# Reading a Nanobody Interface on a SiaC Family Protein

A tryptophan on a helix, within reach of a binder, is the landmark of this site. It is large, aromatic and mostly nonpolar, and it sits beside a proline on the same helix and near two nonpolar strand residues. Charged residues surround this greasy patch: lysine and arginines on one side, a group of aspartates on the other. The target is a SiaC family regulatory phosphoprotein domain-containing protein from Cytophagales, and the binder is a nanobody. All structures and outcomes here are computed by a model; none is measured.

Target sequence: MKSLLIEQSNDTPLISFDIEQNKFEIKGESYSDDANYFYEPVLEWLRRFLKNNQEPLTFNFYLVYFNTSSSSVFFQILEMLDKYNNEIPVEVNWYARPMDMDIYEEGEEFQNDFKSLPLNVKYKQSA

Starting nanobody sequence: QVQLQESGGGLVQPGGSLRLSCAASGTKISLNVMGWYRQAPGKERELVASIFVNGDPVYAESVEGRFTISRDNVKNTLYLQMNSLKPEDTAMYYCRDHFGKSWGQGTQVTVSS

A model of the two together, with the target as the first chain:
């Protein structure tokens, strides 16, 4: 299967799941009111990838803003990664822009929801 | 304005085949993430298959190995080849343009003996 790239749009983030570099990233803003339909192909791609993959995985979130529908999708992604981590190591990085306490705190809530998943919440400057 | 028109649905016996088409205008399907979704009575609309800009497809687990999504960029038309059809595939099938967030009107597929 090929790496997944969906360029950002006005209300949807960059989706970049690079198999060759082992770099999986969701970056930018996610506030589409159709978030469930936007993300369904992404979730199916990830499900298929995790079913067949045998290598450790690094997954990065670098969000500027997201709505409730997107939050539900991110929870589903983390559930899939948590299950995968039972067999094969996963590292998840939740990056917030400097001084973005709202995004940082959302990461801490996910960290509390997924206590067995290595989910690292960090401030990180863009670039 | 994006317009999507599905066709090719019908009544078919279990184990049969159908090929759905979605003619698109107002968007270039080669530059978009395109998909097929379906809705059975009393159920939510669910993903069947999508094709990404690079041409790579994904499928719902329930249809993997039986259905094939493809596109003709010259005709600006999306296809769904459905083989080994089962009664549980009975639904209204919709084409979707993710870029424009548009839906077609749907085409009915009915699989019964």
């Amino acid at each position: 299967m090929k790496s997944l790239l969906i360029e950002q749009s006005n209300d949807t983030p960059l989706i970049s799941f690079d198999i060759e570099q082992n770099k999986f990233e969701i970056k930018g803003e996610s506030y589409s009111d159709d978030a469930n339909y936007f993300y369904e192909p992404v979730l199916e791609w990830l499900r298929r990838f995790l079913k067949n993959n045998q290598e450790p995985l690094t997954f990065n979130f670098y969000l500027v803003y997201f709505n409730t529908s997107s939050s539900s999708v991110f929870f589903q992604i983390l559930e899939m990664l948590d299950k995968y981590n039972n067999e094969i190591p996963v590292e998840v990085n939740w990056y917030a822009r400097p001084m973005d306490m709202d995004i940082y705190e959302e990461g801490e809530e996910f960290q509390n929801d997924f206590k067995s998943l290595p989910l690292n919440v960090k401030y990180k400057q863009s670039a | 304005q994006v317009q999507l028109q599905e066709s090719g649905g019908g009544l078919v016996q279990p184990g049969g085949s159908l090929r759905l088409s979605c003619a698109a205008s107002g968007t270039k399907i080669s530059l978009n993430v395109m998909g097929w979704y379906r809705q059975a009575p009393g159920k939510e609309r669910e993903l069947v298959a999508s094709i990404f800009v690079n041409g790579d497809p994904v499928y719902a687990e329930s249809v993997e190995g039986r259905f094939t999504i493809s596109r003709d960029n010259v005709k600006n038309t999306l296809y769904l080849q459905m083989n080994s059809l089962k009664p549980e595939d009975t639904a209204m099938y919709y084409c979707r343009d993710h870029f424009g967030k548009s839906w077609g009107q749907g085409t009915q597929v009915t699989v019964s003996s």

Residues are numbered sequentially along each chain, not by an antibody scheme. The landmark is the target's Trp45, with Pro41 beside it and Leu4 and Ile6 nearby. In the starting design, the binder's Phe52 packs against all four, and its Val58 touches Pro41, Glu44 and Trp45. Binder Asp56 lies against target Lys2, while binder Glu61 and Glu64 pair with target Arg47 and Arg48. On the acidic side, binder Arg96 pairs with target Asp34 and binder Lys101 with target Asp11. Both chains have a Tyr37, and the two touch each other.

Each mutant is built on the current lead and compared with it. Try to guess each outcome before reading on.

## 1. K28I and R96V

Two mutations come together. Binder Lys28, in CDR1, has no lasting contact with the target. Binder Arg96, in CDR3, forms a salt bridge with target Asp34 and packs against target Tyr37.

Predicted affinity increases, so both mutations enter the current lead. Neither Ile28 nor Val96 has a lasting target contact. Elsewhere, binder Val33 now meets target Pro41, and binder Tyr37 exchanges its hydrogen bond to the backbone of target Tyr37 for contacts with target Glu40. The contacts do not explain a gain that comes with a lost salt bridge, and the pair does not show which mutation matters.

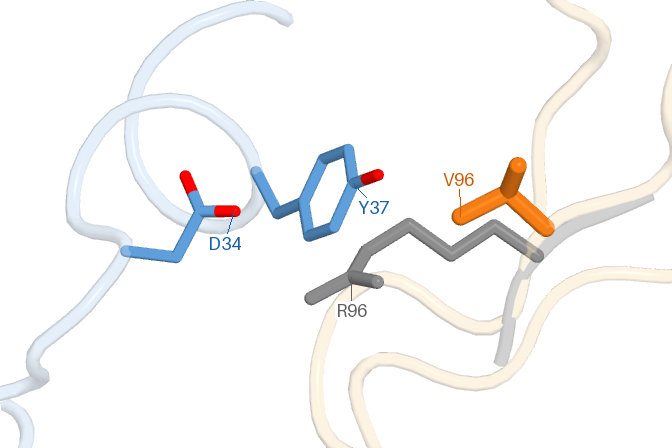
Close-up of R96V, with the old side chain in gray, the new one in orange, and the target's Asp34 and Tyr37 in blue. Each close-up shows one of several predicted models, with close polar atoms joined by dashes; the description keeps to bonds found in a majority of the models.

## 2. F52L and Y59S

Both mutations are in CDR2. Binder Phe52 packs against target Leu4, Ile6, Pro41 and Trp45. Binder Tyr59 only grazes target Glu44 and Arg47.

The pair is predicted to be strongly deleterious, and the current lead stays. The model no longer places the binder reliably, so there are no new contacts to interpret. Leucine is nonpolar but lacks an aromatic ring, which may matter beside Trp45, though Y59S could share the blame.

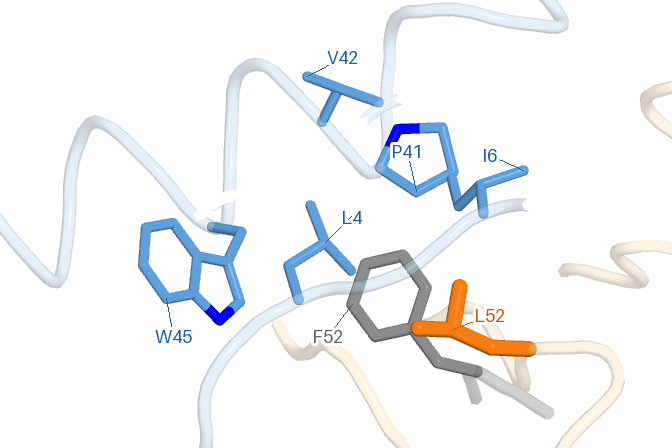
Close-up of F52L with the target's Leu4, Ile6, Pro41, Val42 and Trp45.

## 3. F52W

This mutation stands alone. It replaces the same Phe52, with its contacts to target Leu4, Ile6, Pro41 and Trp45, by a larger aromatic residue.

Computed binding goes down sharply, and the current lead is unchanged. Again the model gives no dependable placement. Since tryptophan keeps the aromatic character, its extra size is the likelier problem.

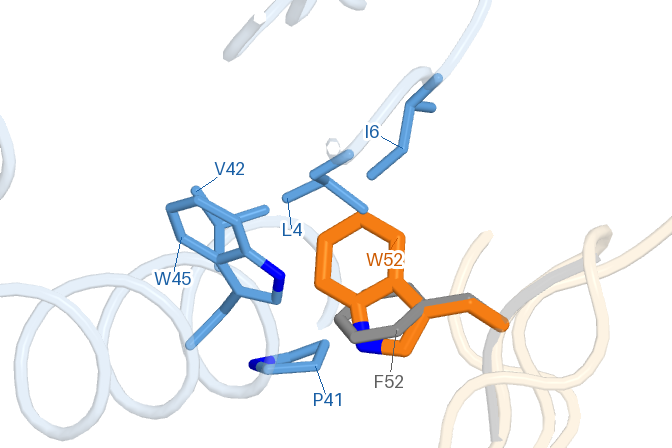
Close-up of F52W laid onto the earlier design's pose, with the target's Leu4, Ile6, Pro41, Val42 and Trp45.

## 4. S50T and K101S

Binder Ser50, in CDR2, packs against target Pro41. Binder Lys101, in CDR3, forms a salt bridge with target Asp11 and a hydrogen bond with target Ser32. The mutant changes both.

The predicted effect is strongly negative, and neither mutation is kept. The modelled complex is too uncertain to show what Thr50 or Ser101 would touch. Serine is shorter than lysine and uncharged, so lost reach toward the acidic residues may contribute, but the added bulk of Thr50 cannot be ruled out.

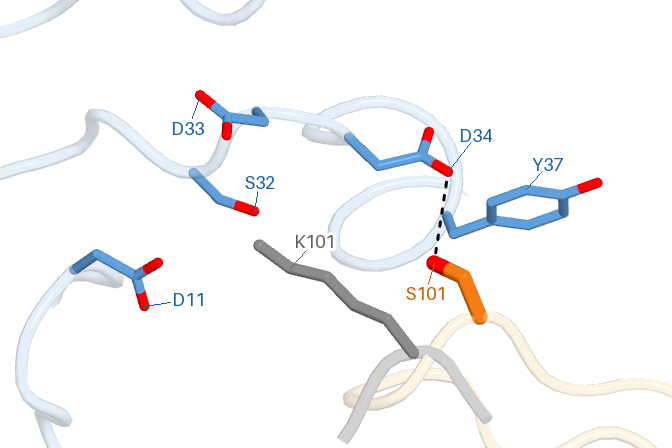
Close-up of K101S with the target's Asp11, Ser32, Asp33, Asp34 and Tyr37.

## 5. V33A and D56S

Binder Val33, in CDR1, packs against target Pro41. Binder Asp56, in CDR2, lies against target Lys2, a pairing of opposite charges. The mutant trims the first side chain and removes the charge from the second.

Predicted affinity decreases by a large margin, leaving the current lead in place. No trustworthy interface remains to inspect. Less nonpolar surface at 33 and a missing negative charge at 56 are both plausible causes, and this mutant cannot separate them.

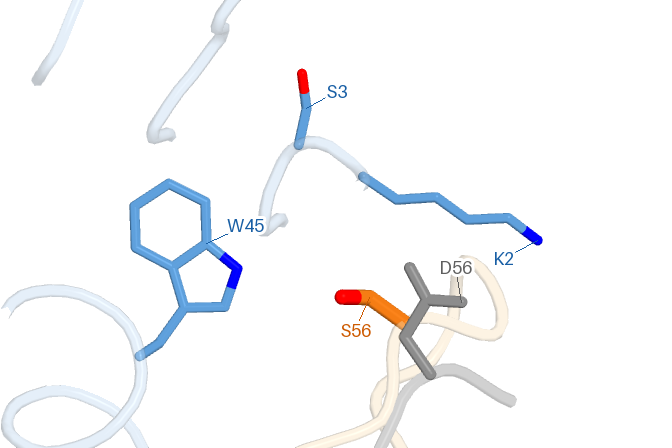
Close-up of D56S with the target's Lys2, Ser3 and Trp45.

## 6. F52Y

Phe52 changes again, this time alone. Tyrosine keeps the ring that faces target Leu4, Ile6, Pro41 and Trp45, and adds a hydroxyl group.

This mutation is predicted to be highly deleterious, so Phe52 stays in the current lead. The model cannot settle on a binding arrangement. The hydroxyl adds polarity and a little size, and the mostly nonpolar surroundings may tolerate neither.

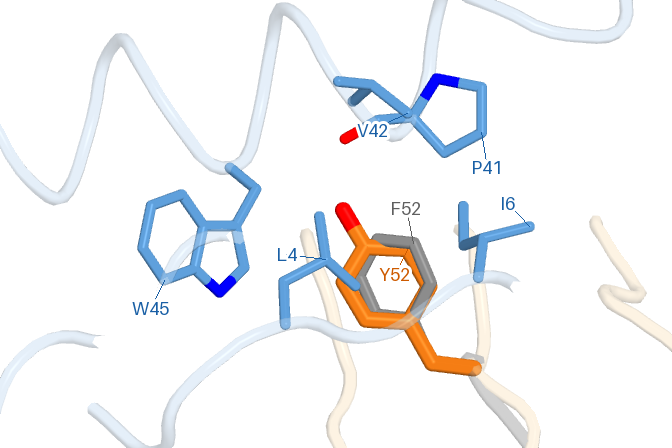
Close-up of F52Y laid onto the earlier design's pose, with the target's Leu4, Ile6, Pro41, Val42 and Trp45.

## 7. D56S and V58T

D56S returns with a different partner. Asp56 lies against target Lys2, while binder Val58 packs against target Pro41, Glu44 and Trp45.

Computed binding goes down, again by a lot, and the current lead carries on unaltered. Here the new contacts can be read: Ser56 still rests on Lys2, but Thr58 keeps only Glu44 and loses Pro41 and Trp45. Threonine is more polar than valine, which may suit this nonpolar surface less well. D56S is still a possible contributor.

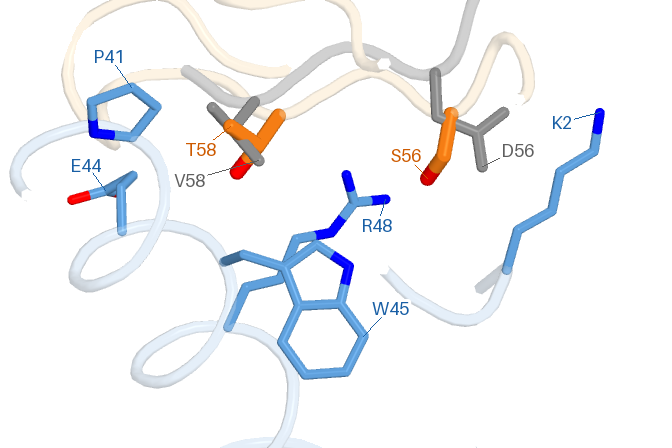
Close-up of V58T and D56S with the target's Lys2, Pro41, Glu44, Trp45 and Arg48.

## 8. S50H

This single mutation puts a much larger, ring-bearing side chain where small Ser50 packs against target Pro41.

The predicted effect is negative and large, so Ser50 remains. No reliable contacts can be listed for His50. With nothing else changed, the loss belongs to this mutation, and histidine's bulk is a reasonable suspect.

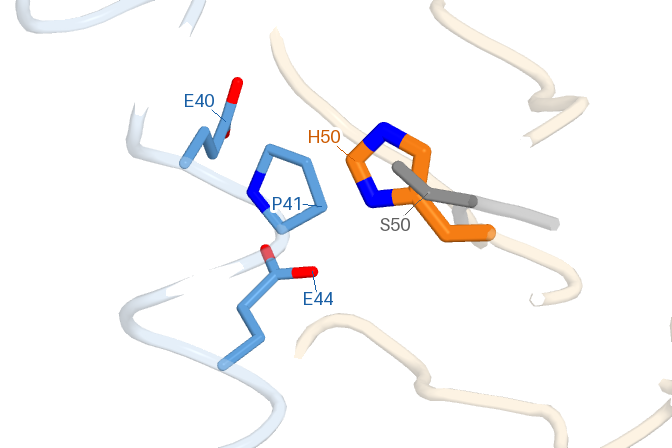
Close-up of S50H with the target's Glu40, Pro41 and Glu44.

## 9. V58F and Y59F

Val58 touches target Pro41, Glu44 and Trp45, and neighboring Tyr59 only skims target Glu44 and Arg47. Both become phenylalanine, so one side chain grows and the other loses its hydroxyl.

Predicted affinity decreases steeply, and the current lead does not change. The binder's position becomes unclear in the model. Phenylalanine is nonpolar like valine but much larger, so crowding at 58 is possible, although Y59F came along with it.

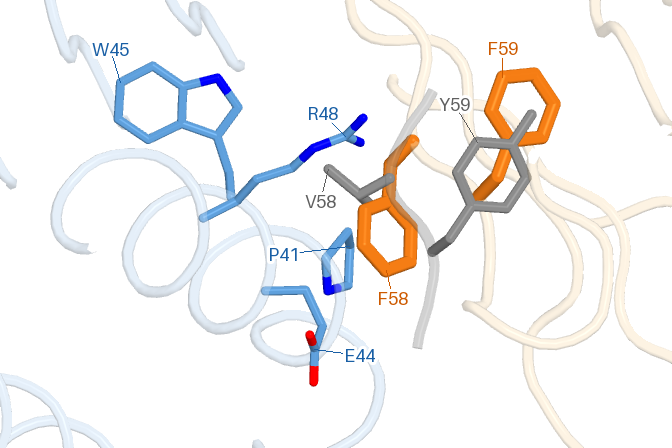
Close-up of V58F and Y59F with the target's Pro41, Glu44, Trp45 and Arg48.

## 10. F52N

Phe52 is replaced alone once more, now by a small, polar residue facing target Leu4, Ile6, Pro41 and Trp45.

The mutation is predicted to be severely deleterious, and the current lead keeps Phe52. No interface can be read with any assurance. Asparagine offers neither an aromatic ring nor much nonpolar surface, a poor match for these neighbors.

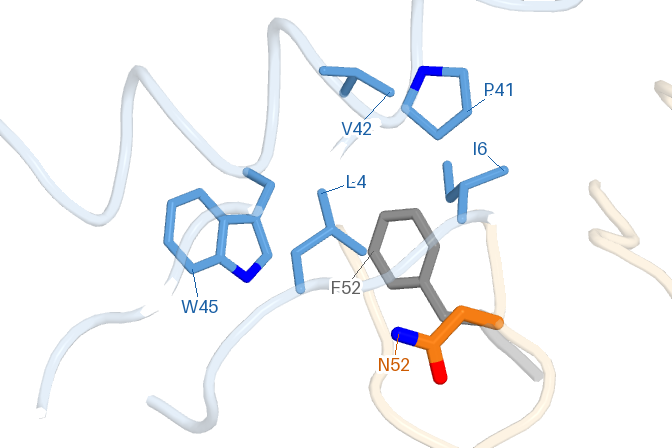
Close-up of F52N laid onto the earlier design's pose, with the target's Leu4, Ile6, Pro41, Val42 and Trp45.

## 11. H98N and F99Q

Both mutations are in CDR3. Binder His98 makes a hydrogen bond to the backbone of target Tyr37 and packs against target Pro41. Binder Phe99 packs against target Ile6 and Phe38.

The pair is predicted to be beneficial, and both mutations join the current lead. Asn98 makes only light contact with target Tyr37, Phe38 and Pro41, and Gln99 with Ile6, Glu7 and Phe38. Binder Tyr37 regains its hydrogen bond to the backbone of target Tyr37 but gives up Glu40, and Val33 leaves Pro41. Since direct packing becomes thinner, the contacts do not account for the gain, nor can it be assigned to one mutation.

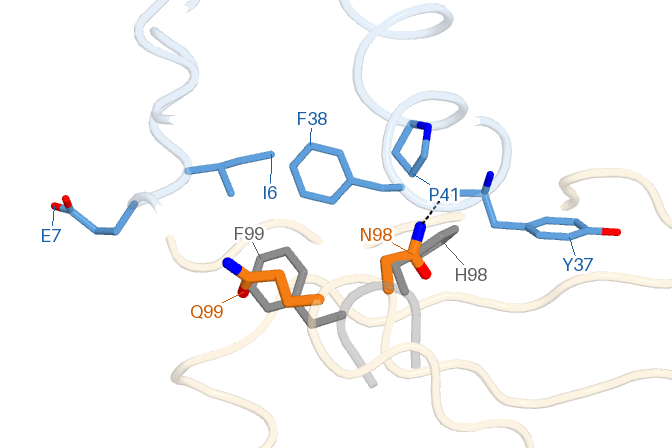
Close-up of F99Q and H98N with the target's Ile6, Glu7, Tyr37, Phe38 and Pro41.

## 12. V96R

Position 96 changes alone. Val96, present since the first mutant, has no lasting contact with the target, and arginine was the original residue here.

Computed binding goes up, so Arg96 returns to the current lead alongside Ile28, Asn98 and Gln99. It again forms a salt bridge with target Asp34 and packs against target Tyr37, while Asn98 gains a hydrogen bond to the backbone of target Phe38. Opposite charges offer a simple reason. The first mutant's gain may therefore have come from K28I, or the preference at 96 may depend on its neighbors; the results do not decide.

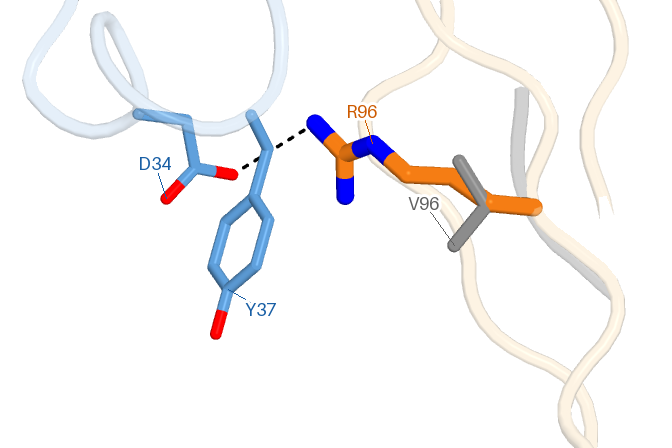
Close-up of V96R with the target's Asp34 and Tyr37.

## 13. Q99N and K101Q

Binder Gln99 now barely reaches target Ile6. Binder Lys101 has salt bridges with target Asp11 and Asp33 and a hydrogen bond with target Ser32. The mutant shortens the first and removes the charge from the second.

The pair is predicted to be neutral, and the current lead is retained. Asn99 has no lasting contact, while Gln101 forms hydrogen bonds with Asp11 and Ser32. Binder Leu47 loses its packing on target Pro41. Glutamine is polar and fairly long, so its hydrogen bonds may make up for the lost charge.

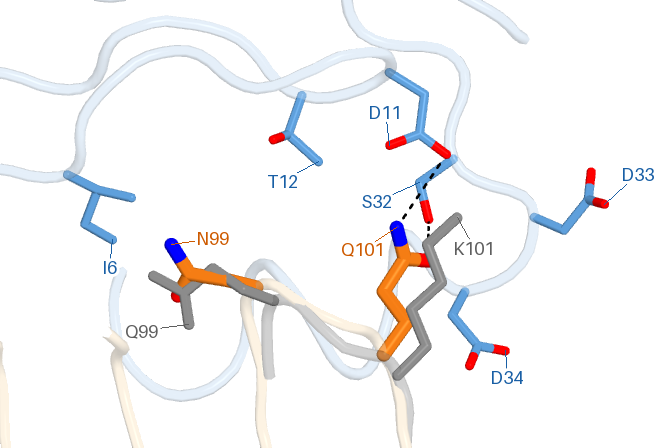
Close-up of K101Q and Q99N with the target's Ile6, Asp11, Thr12, Ser32, Asp33 and Asp34.

## 14. N32H and V53A

Binder Asn32, in CDR1, and Val53, in CDR2, both lack steady contact with the target. One gains a ring and the other shrinks.

Predicted affinity barely moves, so neither mutation is adopted. His32 and Ala53 also have no lasting contacts. Some shifts appear elsewhere: Asn98 hydrogen-bonds to the backbone of target Tyr37 instead of Phe38, Leu47 leaves Pro41, and Lys101 loses its hydrogen bond with Ser32. The simplest inference is that both positions lie outside the working interface.

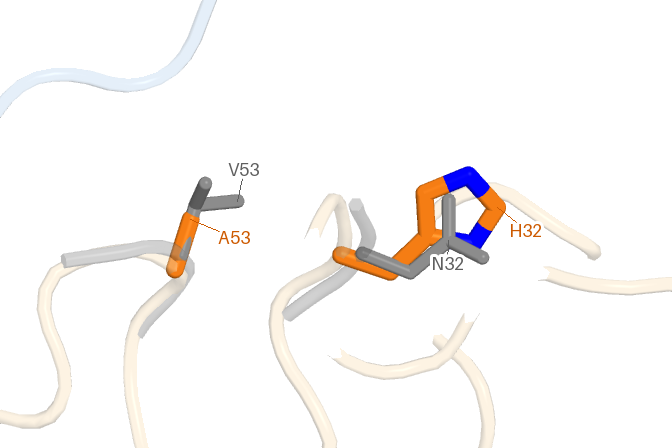
Close-up of N32H and V53A, with no target residue close enough to be drawn.

## 15. S30R and N32H

N32H appears again, now with S30R. Binder Ser30 and Asn32, both in CDR1, make no steady target contact.

The predicted effect is neutral, and the current lead stands. Arg30 and His32 do not engage the target either, although Leu47 again loses Pro41 and Lys101 loses Ser32. A new positive charge probably does little when it meets no partner.

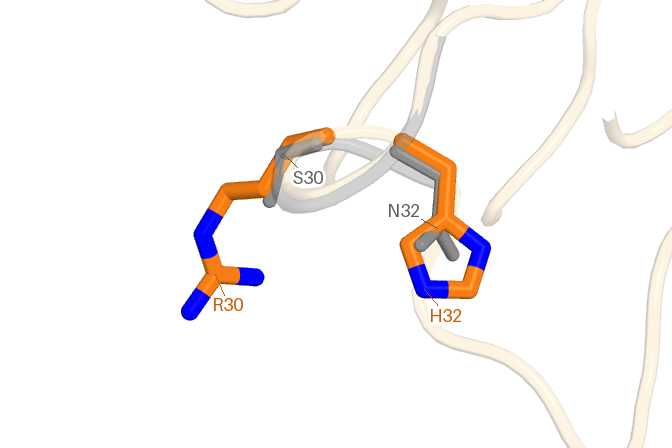
Close-up of S30R and N32H, with no target residue close enough to be drawn.

## 16. S50H

The mutation from the eighth mutant is repeated on the updated lead, where Ser50 still packs against target Pro41.

Predicted affinity decreases, and the drop is large once more. The model again loses a dependable placement, so His50's contacts are unknown. The same result in two backgrounds strengthens the inference that this position has little room for bulk.

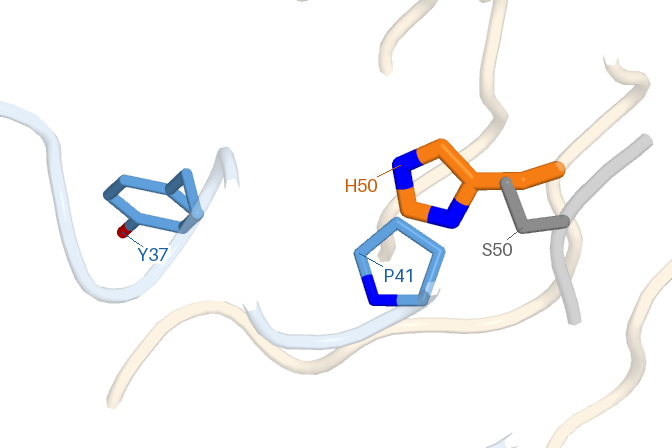
Close-up of S50H with the target's Tyr37 and Pro41.

## The best design

The twelfth mutant is the overall best. It differs from the start by K28I, H98N and F99Q, and its predicted affinity is far higher than that of the starting design.

Final nanobody sequence: QVQLQESGGGLVQPGGSLRLSCAASGTIISLNVMGWYRQAPGKERELVASIFVNGDPVYAESVEGRFTISRDNVKNTLYLQMNSLKPEDTAMYYCRDNQGKSWGQGTQVTVSS

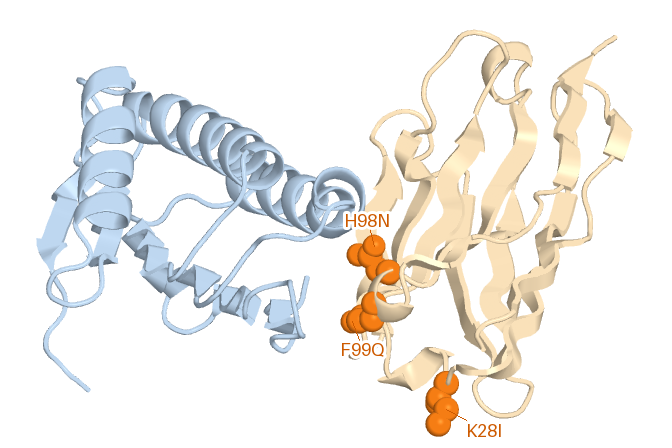
The whole final complex, with the target in pale blue, the binder in pale orange, and the side chains that differ from the start as orange spheres.

## What this target wants from a binder

The predictions favor a nonpolar center around target Trp45 and Pro41. Position 52 is the clearest case: phenylalanine is preferred, and tryptophan, tyrosine and asparagine each fail alone. Aromatic character is not enough; size and polarity seem to matter too. Position 50 favors small serine, and histidine should be avoided there. Valine looks best at 58, but threonine and phenylalanine were tried only alongside other mutations.

At the edges, charge and hydrogen bonding take over. Arginine at 96 suits target Asp34 and is favored over valine in the later background. At 101, a long side chain that can hydrogen-bond to Asp11 and Ser32 seems useful; lysine and glutamine are predicted to serve about equally, while serine failed only in company with S50T. Asp56, beside target Lys2, is worth keeping, as is Val33, though neither was tested alone.

Asparagine at 98 and glutamine at 99 are favored as a pair, for reasons the contacts leave open. Positions 30, 32 and 53 make no steady contact, and the changes tried there bring no predicted benefit. Binder Tyr37, Arg45, Leu47 and Trp103 also line the modelled interface, but they were never varied, so their importance is still an open question.